# Tuning a nanobody against an actinomycete metallopeptidase family protein

The surface this nanobody covers, on a metallopeptidase family protein from Actinomycetota, is an acidic helical stretch beside a β-strand. Glutamates and aspartates surround a small hydrophobic patch that runs from helix to strand.

Target sequence: MVDVTPEEFEELVADALDEVPPDLLDLLDNVVFLVEDEAPADDPDLLGLYEGIPQTERDAGWGLANLPDTIRLFRGPLTRMCEDREDLREEVVITVVHEIAHHFGIDEQALHDLGWG

Starting nanobody: QVQLVESGGGLVQAGGSLRLSCAASGRTNSIRGMGWFRQAPGKEREIVGAIRLLLPSAYYADSVRGRVTISRDYAQNTVYLQMNSLKPEDTAVYYCAAIYRLSSRAIRRIEGYQYWGQGTQVTVSS

Predicted starting complex, target first:
């Protein structure tokens, strides 16, 4: 288990995003990353989660902004499974790649062709 | 390529407020950070503040901390600089700039910015 503050974790995630293949990150359109302290109580070991914004909230026409989708990364589960900061950074990169690939239905060969692996 | 267009500059009295806009167009999905810089006559261009776009956070220079806020309109690829409690020493040409693809930590340094707008004049009278 590695000990990082929320602020240190956010900086580590920022660094990890620079290690994700640029062509993979470029698939994201109107998506942001967020960090959270803990995963949902019903899935406490969850490392990351893609969440879309319901179209009905976007189409309400009542002054609502066109809010982005989110990819959440959970500090608690990630730090508990890692031994040090280097291990944590690597695991964050893997989690990000996994969430993007899963969302877009990208298999392992296509990930390799985009520069992963 | 990315194009940046600033707007919203003008003349304002000391103590007043002004909101600058920076509209980005082109290959905007690859922008990782956006910053506001300013250059007063006879001085070097300096950072005012910046944001990361993928993992949102903001940085503000000490000279403006507490008086400015950077915000983003996700639908329009536009970043705003809200300036309050303006002083005559805030008089400068204000520039919007963007970081392409790399270096989430580079948002604080002018050397990391690859795309620049043409600037908008802000003049604060006493």
């Amino acid at each position: 288990m590695v000990d990082v503050t929320p602020e240190e974790f956010e900086e580590l995630v920022a660094d990890a995003l620079d290690e994700v293949p640029p062509d993979l990150l470029d698939l994201l359109d109107n998506v942001v990353f967020l960090v959270e302290d803990e995963a949902p109580a019903d899935d406490p070991d969850l490392l990351g989660l893609y969440e879309g914004i319901p179209q009905t909230e976007r189409d309400a026409g009542w002054g609502l902004a066109n809010l982005p989708d989110t990819i959440r990364l959970f500090r608690g589960p990630l730090t508990r499974m890692c031994e040090d900061r280097e291990d944590l950074r690597e695991e964050v990169v893997i989690t990000v790649v996994h969430e993007i690939a899963h969302h877009f239905g990208i298999d392992e060969q296509a990930l390799h062709d985009l520069g992963w692996g | 390529q990315v194009q940046l267009v600033e707007s919203g500059g003008g003349l304002v009295q000391a103590g007043g407020s002004l909101r600058l806009s920076c509209a980005a167009s082109g290959r905007t999905n690859s922008i990782r950070g956006m910053g506001w810089f300013r250059q007063a006559p006879g001085k070097e261009r300096e950072i005012v503040g910046a944001i990361r776009l993928l993992l949102p956070s903001a940085y503000y220079a000490d000279s403006v901390r507490g008086r400015v806020t950077i915000s983003r309109d996700y639908a329009q690829n536009t970043v705003y600089l809200q300036m309050n409690s303006l002083k005559p020493e805030d008089t400068a040409v204000y520039y919007c700039a963007a970081i392409y693809r790399l270096s989430s930590r580079a948002i604080r340094r002018i050397e990391g910015y690859q795309y620049w707008g043409q600037g908008t004049q802000v003049t604060v009278s006493s």

Numbering is sequential along each chain. All structures and binding outcomes here are computed, and none comes from an experiment.

At the start, the binder's CDR2 lays L54 and L55 over the patch, around target F33. Binder R32, R52, R101 and R105 pair with the surrounding acids, and CDR3 hydrogen-bonds to target D18. Each step applies one or more swaps to the reference, the best design so far.

## 1. R52→T

The R52→T variant will presumably bind far more weakly than the reference, which is still the starting design. In CDR2, R52 forms a salt bridge with target E10 and rests against target A14. Threonine is short and uncharged, and the variant cannot be placed reliably on the target. This suggests that the arginine helps anchor the binder.

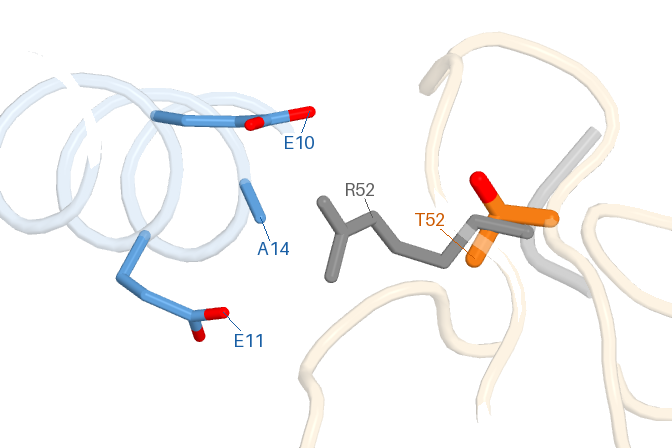
R52→T laid onto the earlier pose near target E10, E11 and A14, with the old side chain gray, the new one orange and target residues blue. Throughout, dashed lines are the polar contacts of just the one model drawn; the text follows the consensus of the predictions, so the two can differ.

## 2. P56→V

Evaluating P56→V predicts improved binding, so this variant becomes the reference. Both side chains touch target V32 from CDR2, and the differences appear elsewhere. Binder L102 settles against target A14 and L17, R101 trades target D23 and D26 for D18, and R52 pairs with target E11 in place of E10. Removing the proline ring may let the loops seat differently.

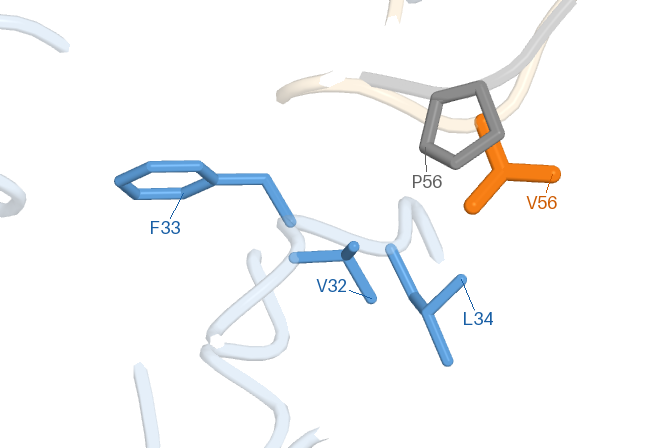
P56→V beside target V32, F33 and L34.

## 3. L102→Q

L102→Q probably makes a worse binder and is dropped. At this CDR3 position, glutamine keeps leucine's contacts with target A14 and L17 and its backbone hydrogen bond to target D18. In CDR1, however, S30 and R32 let go of target D26, and R32 also leaves target L25. The cost may lie in that distant shift.

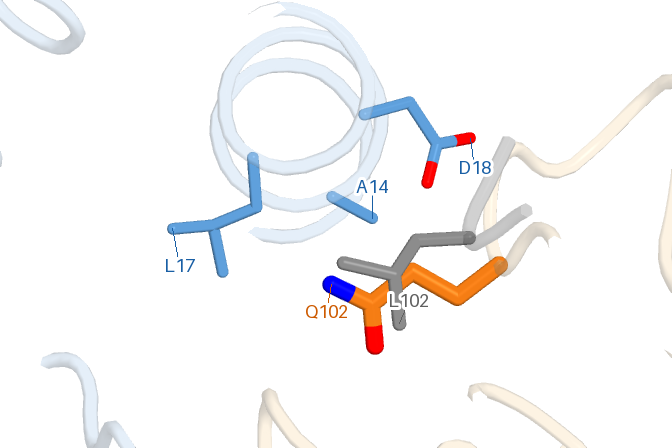
L102→Q with target A14, L17 and D18.

## 4. S30→D and R52→V

With S30→D and R52→V on the binder, predicted binding falls sharply, and the reference stands. S30 had hydrogen-bonded to target D26, while R52 met target E11 and A14. No dependable pose emerges for the variant. Aspartate could repel D26, and valine cannot form a salt bridge. The effects are inseparable here, though step 1 suggests that losing the arginine could be enough.

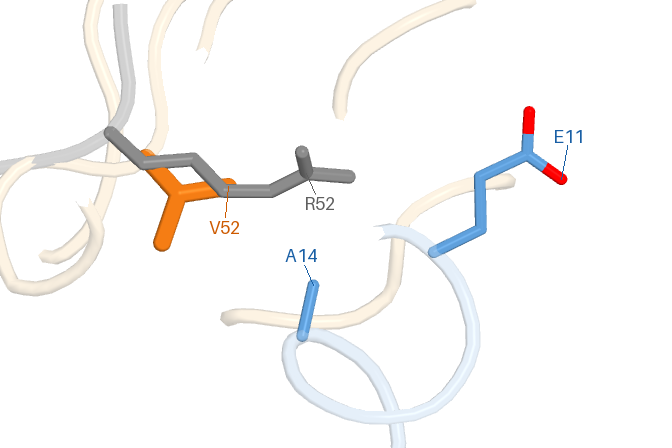
R52→V near target E11 and A14.

## 5. L53→F

The computed outcome for L53→F is positive, and the swap joins V56 in the reference. Leucine only grazes target V32, and phenylalanine makes no lasting contact with the target. Meanwhile, binder framework residue Y74 moves from target V32 to hydrogen-bond with target D29 and the backbone of target N30. The larger ring may act indirectly, by adjusting how CDR2 and the nearby framework sit.

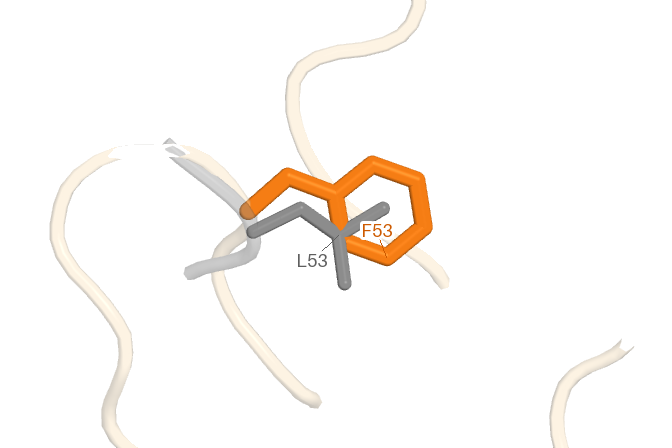
L53→F, with no target residue close enough to be drawn.

## 6. L102→Q and R108→L

The variant with L102→Q and R108→L is expected to bind much more weakly and is set aside. This time glutamine loses the contacts with target A14 and L17 and only brushes D18. Binder Y74 also gives up its new hydrogen bonds. Position 108 in CDR3 stays clear of the target with either side chain. Removing its positive charge could matter near an acidic surface, but that swap is never tested alone.

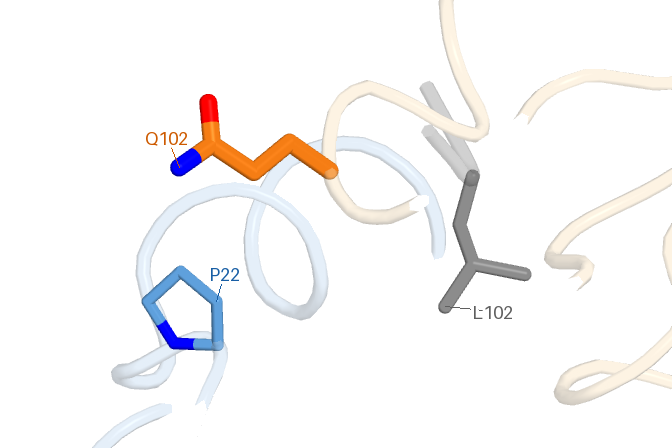
L102→Q near target P22, with the old binder laid onto the new pose.

## 7. M34→I and V56→P

Together, M34→I and V56→P are predicted to help binding, and both enter the reference. Neither methionine nor isoleucine engages the target from position 34 in CDR1. The restored proline sits against target V32, which valine by now only skims. Binder R52 reaches both target E10 and E11, and L55 adds target L17. Neither swap can take sole credit, but the result hints that the best residue at 56 depends on its neighbours.

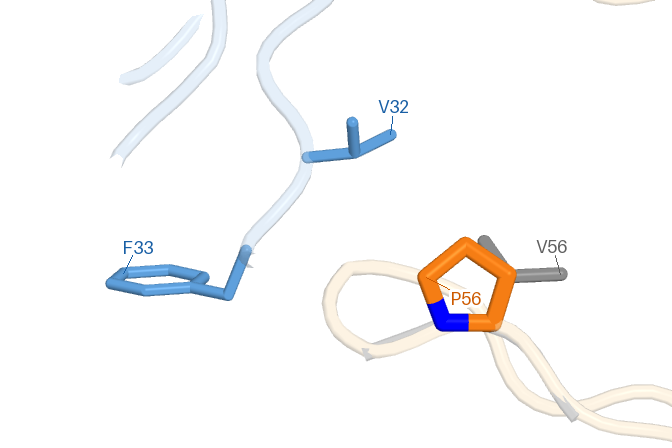
V56→P beside target V32 and F33.

## 8. R52→G and R105→Q

R52→G with R105→Q probably gives a far worse binder, so neither is kept. These swaps remove the charges that pair CDR2 with target E10 and E11, and CDR3 with target D15. The modelled binder finds no convincing position. That fits the earlier replacements of R52 and leaves the separate importance of R105 open.

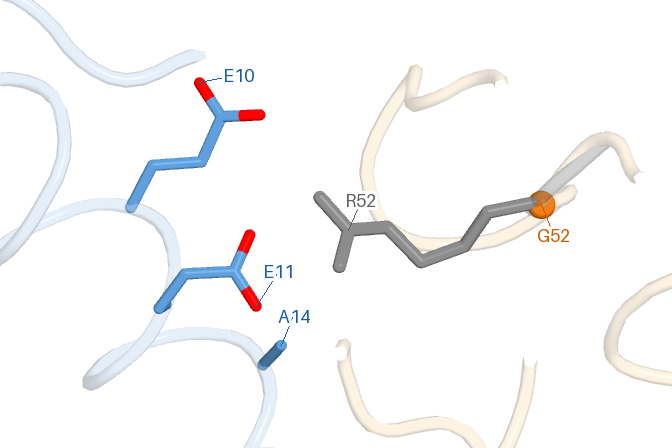
R52→G laid onto the earlier pose, near target E10, E11 and A14.

## 9. R101→K and L102→A

With R101→K and L102→A, predicted binding goes down, and the reference holds. Lysine lies against target D18, which arginine hardly reaches. Alanine keeps the backbone hydrogen bond to D18 but loses target A14 and L17. Binder L55 also leaves L17, and Y74 loses its hydrogen bonds. Poorer coverage of the helix is a plausible cause, although the lysine may contribute.

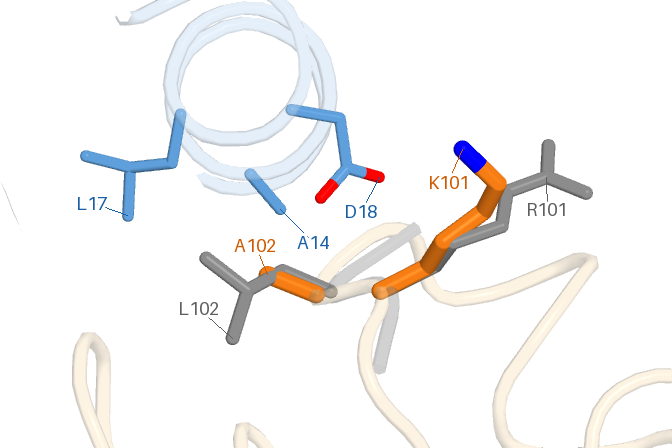
R101→K and L102→A with target A14, L17 and D18.

## 10. L54→D and S103→T

The computed outcome for L54→D with S103→T is strongly negative, and both are discarded. Binder L54 shares a backbone hydrogen bond with target F33, and the backbone of S103 bonds to target D18. The variant has no trustworthy pose. Placing aspartate by a hydrophobic patch ringed with acids looks costly, but threonine's branch could also disturb CDR3.

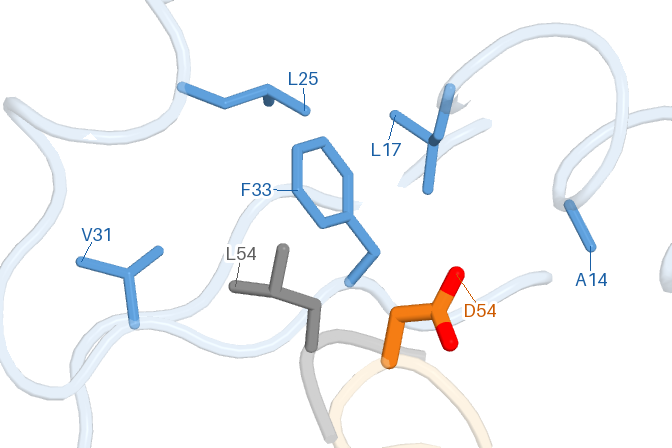
L54→D laid onto the earlier pose, among target A14, L17, L25, V31 and F33.

## 11. L102→N

The L102→N variant will presumably bind on par with the reference, which keeps leucine. Asparagine preserves the contacts with target A14 and L17 and the backbone bond to target D18, and adds a side-chain hydrogen bond to D18. A polar residue can therefore fit here. Asparagine is close to leucine in size and shape, which may explain why it fares better than the longer glutamine.

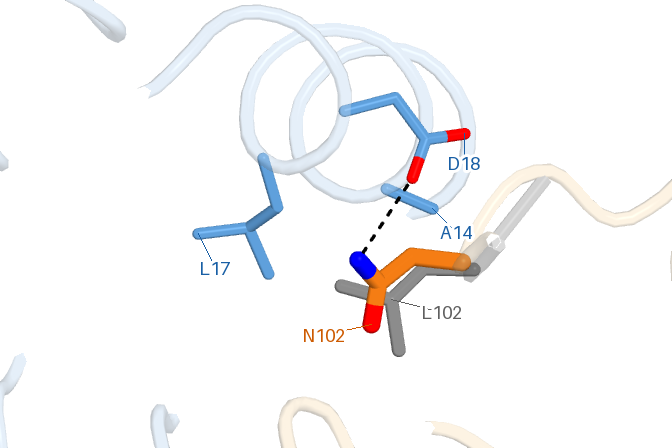
L102→N with target A14, L17 and D18.

## 12. R101→F and L102→P

Evaluating R101→F with L102→P predicts a large loss of binding, and the reference stays. Phenylalanine gains contact with target D18 and P22, but proline only grazes target A14 and D18. Lacking an amide hydrogen, proline cannot donate the backbone bond that leucine makes to D18. Binder R52 also loses target E10. The proline is a likely contributor, though the pair leaves its share uncertain.

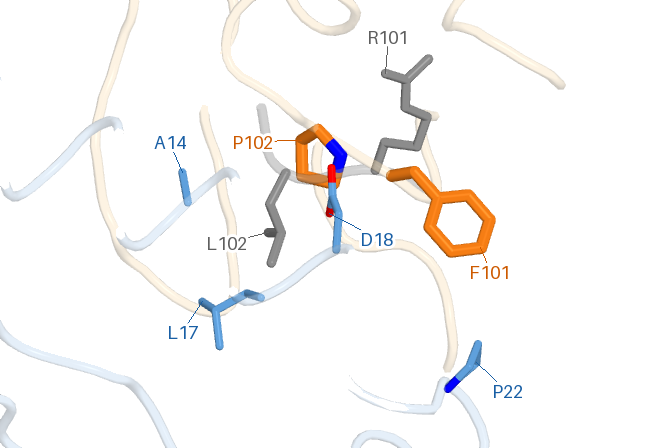
R101→F and L102→P with target A14, L17, D18 and P22.

## 13. S104→D

S104→D is probably a neutral change and is not adopted. Serine in CDR3 hydrogen-bonds to target E11, whereas aspartate puts a negative charge close to that glutamate. One would expect a penalty, and the contacts do not explain its absence.

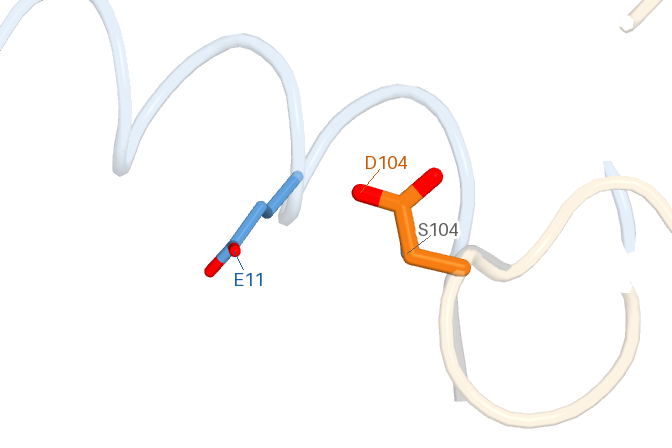
S104→D beside target E11.

## 14. N29→R and S104→Y

With N29→R and S104→Y on the binder, predicted binding drops steeply, so the reference is unchanged. In CDR1, arginine exchanges asparagine's hydrogen bond to the backbone of target D26 for a salt bridge with target D29. Tyrosine leaves target E11 and touches target L17. These new contacts look favorable and do not account for the drop, which cannot be assigned to either swap.

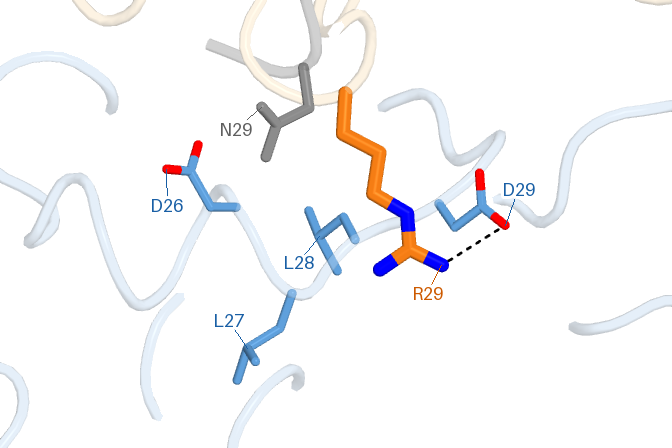
N29→R near target D26, L27, L28 and D29.

## 15. L55→Y

The computed outcome for L55→Y is negative, and leucine stays. Binder L55 nestles among target E10, V13, A14, L17 and F33. Tyrosine keeps all of these and reaches target V35, but binder L102 loses target A14. The larger ring may crowd a site that leucine already fills well.

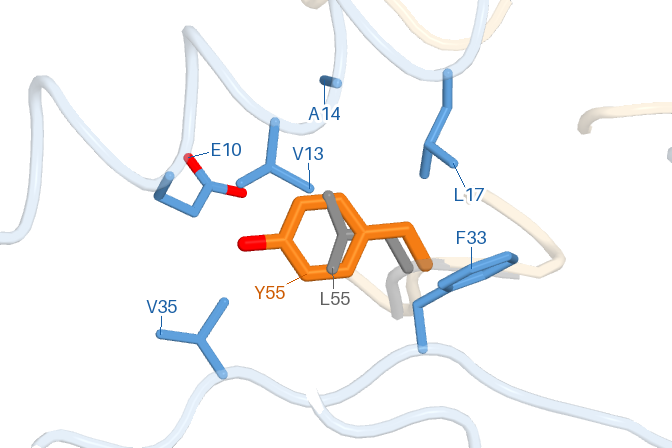
L55→Y among target E10, V13, A14, L17, F33 and V35.

## The resulting design

The best design is the reference from step 7. It differs from the start by M34→I and L53→F, with proline back at position 56. It is predicted to bind far better than the start, in a confidently modelled pose, although neither new side chain holds a direct contact with the target.

Final nanobody: QVQLVESGGGLVQAGGSLRLSCAASGRTNSIRGIGWFRQAPGKEREIVGAIRFLLPSAYYADSVRGRVTISRDYAQNTVYLQMNSLKPEDTAVYYCAAIYRLSSRAIRRIEGYQYWGQGTQVTVSS

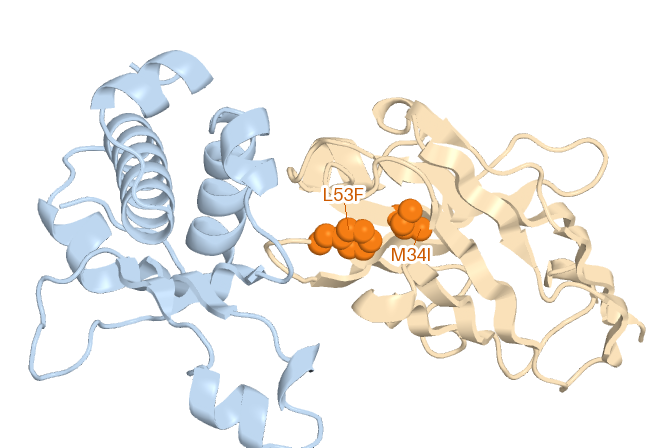
The whole final complex, with the target pale blue, the binder pale orange and side chains that differ from the start as orange spheres.

## What this target wants from a binder

The predictions favor a compact hydrophobic center surrounded by partners for the target's acids. At the center, binder L55 fits between the helix and target F33, L54 pairs its backbone with F33, and P56 covers target V32. Position 102 favors a leucine-sized side chain against target A14 and L17, with asparagine tolerated, and a backbone free to bond to target D18 alongside binder S103.

Around that center, arginine at 52 is the best-supported charge, facing target E10 and E11. Every variant lacking it loses a reliable pose. Binder R105 meets target D15, binder N29, S30 and R32 gather at target D26, and binder Y74 bonds to target D29 and N30, though none of these is tested alone. Behind the interface, the predictions favor keeping F53 and I34.

They argue against removing R52, enlarging L55 to tyrosine or placing glutamine at 102. On the weaker evidence of paired swaps, they also discourage alanine or proline at 102 and an acid at 54. An added contact alone is a poor guide, because several variants gain one and are still predicted to bind less well.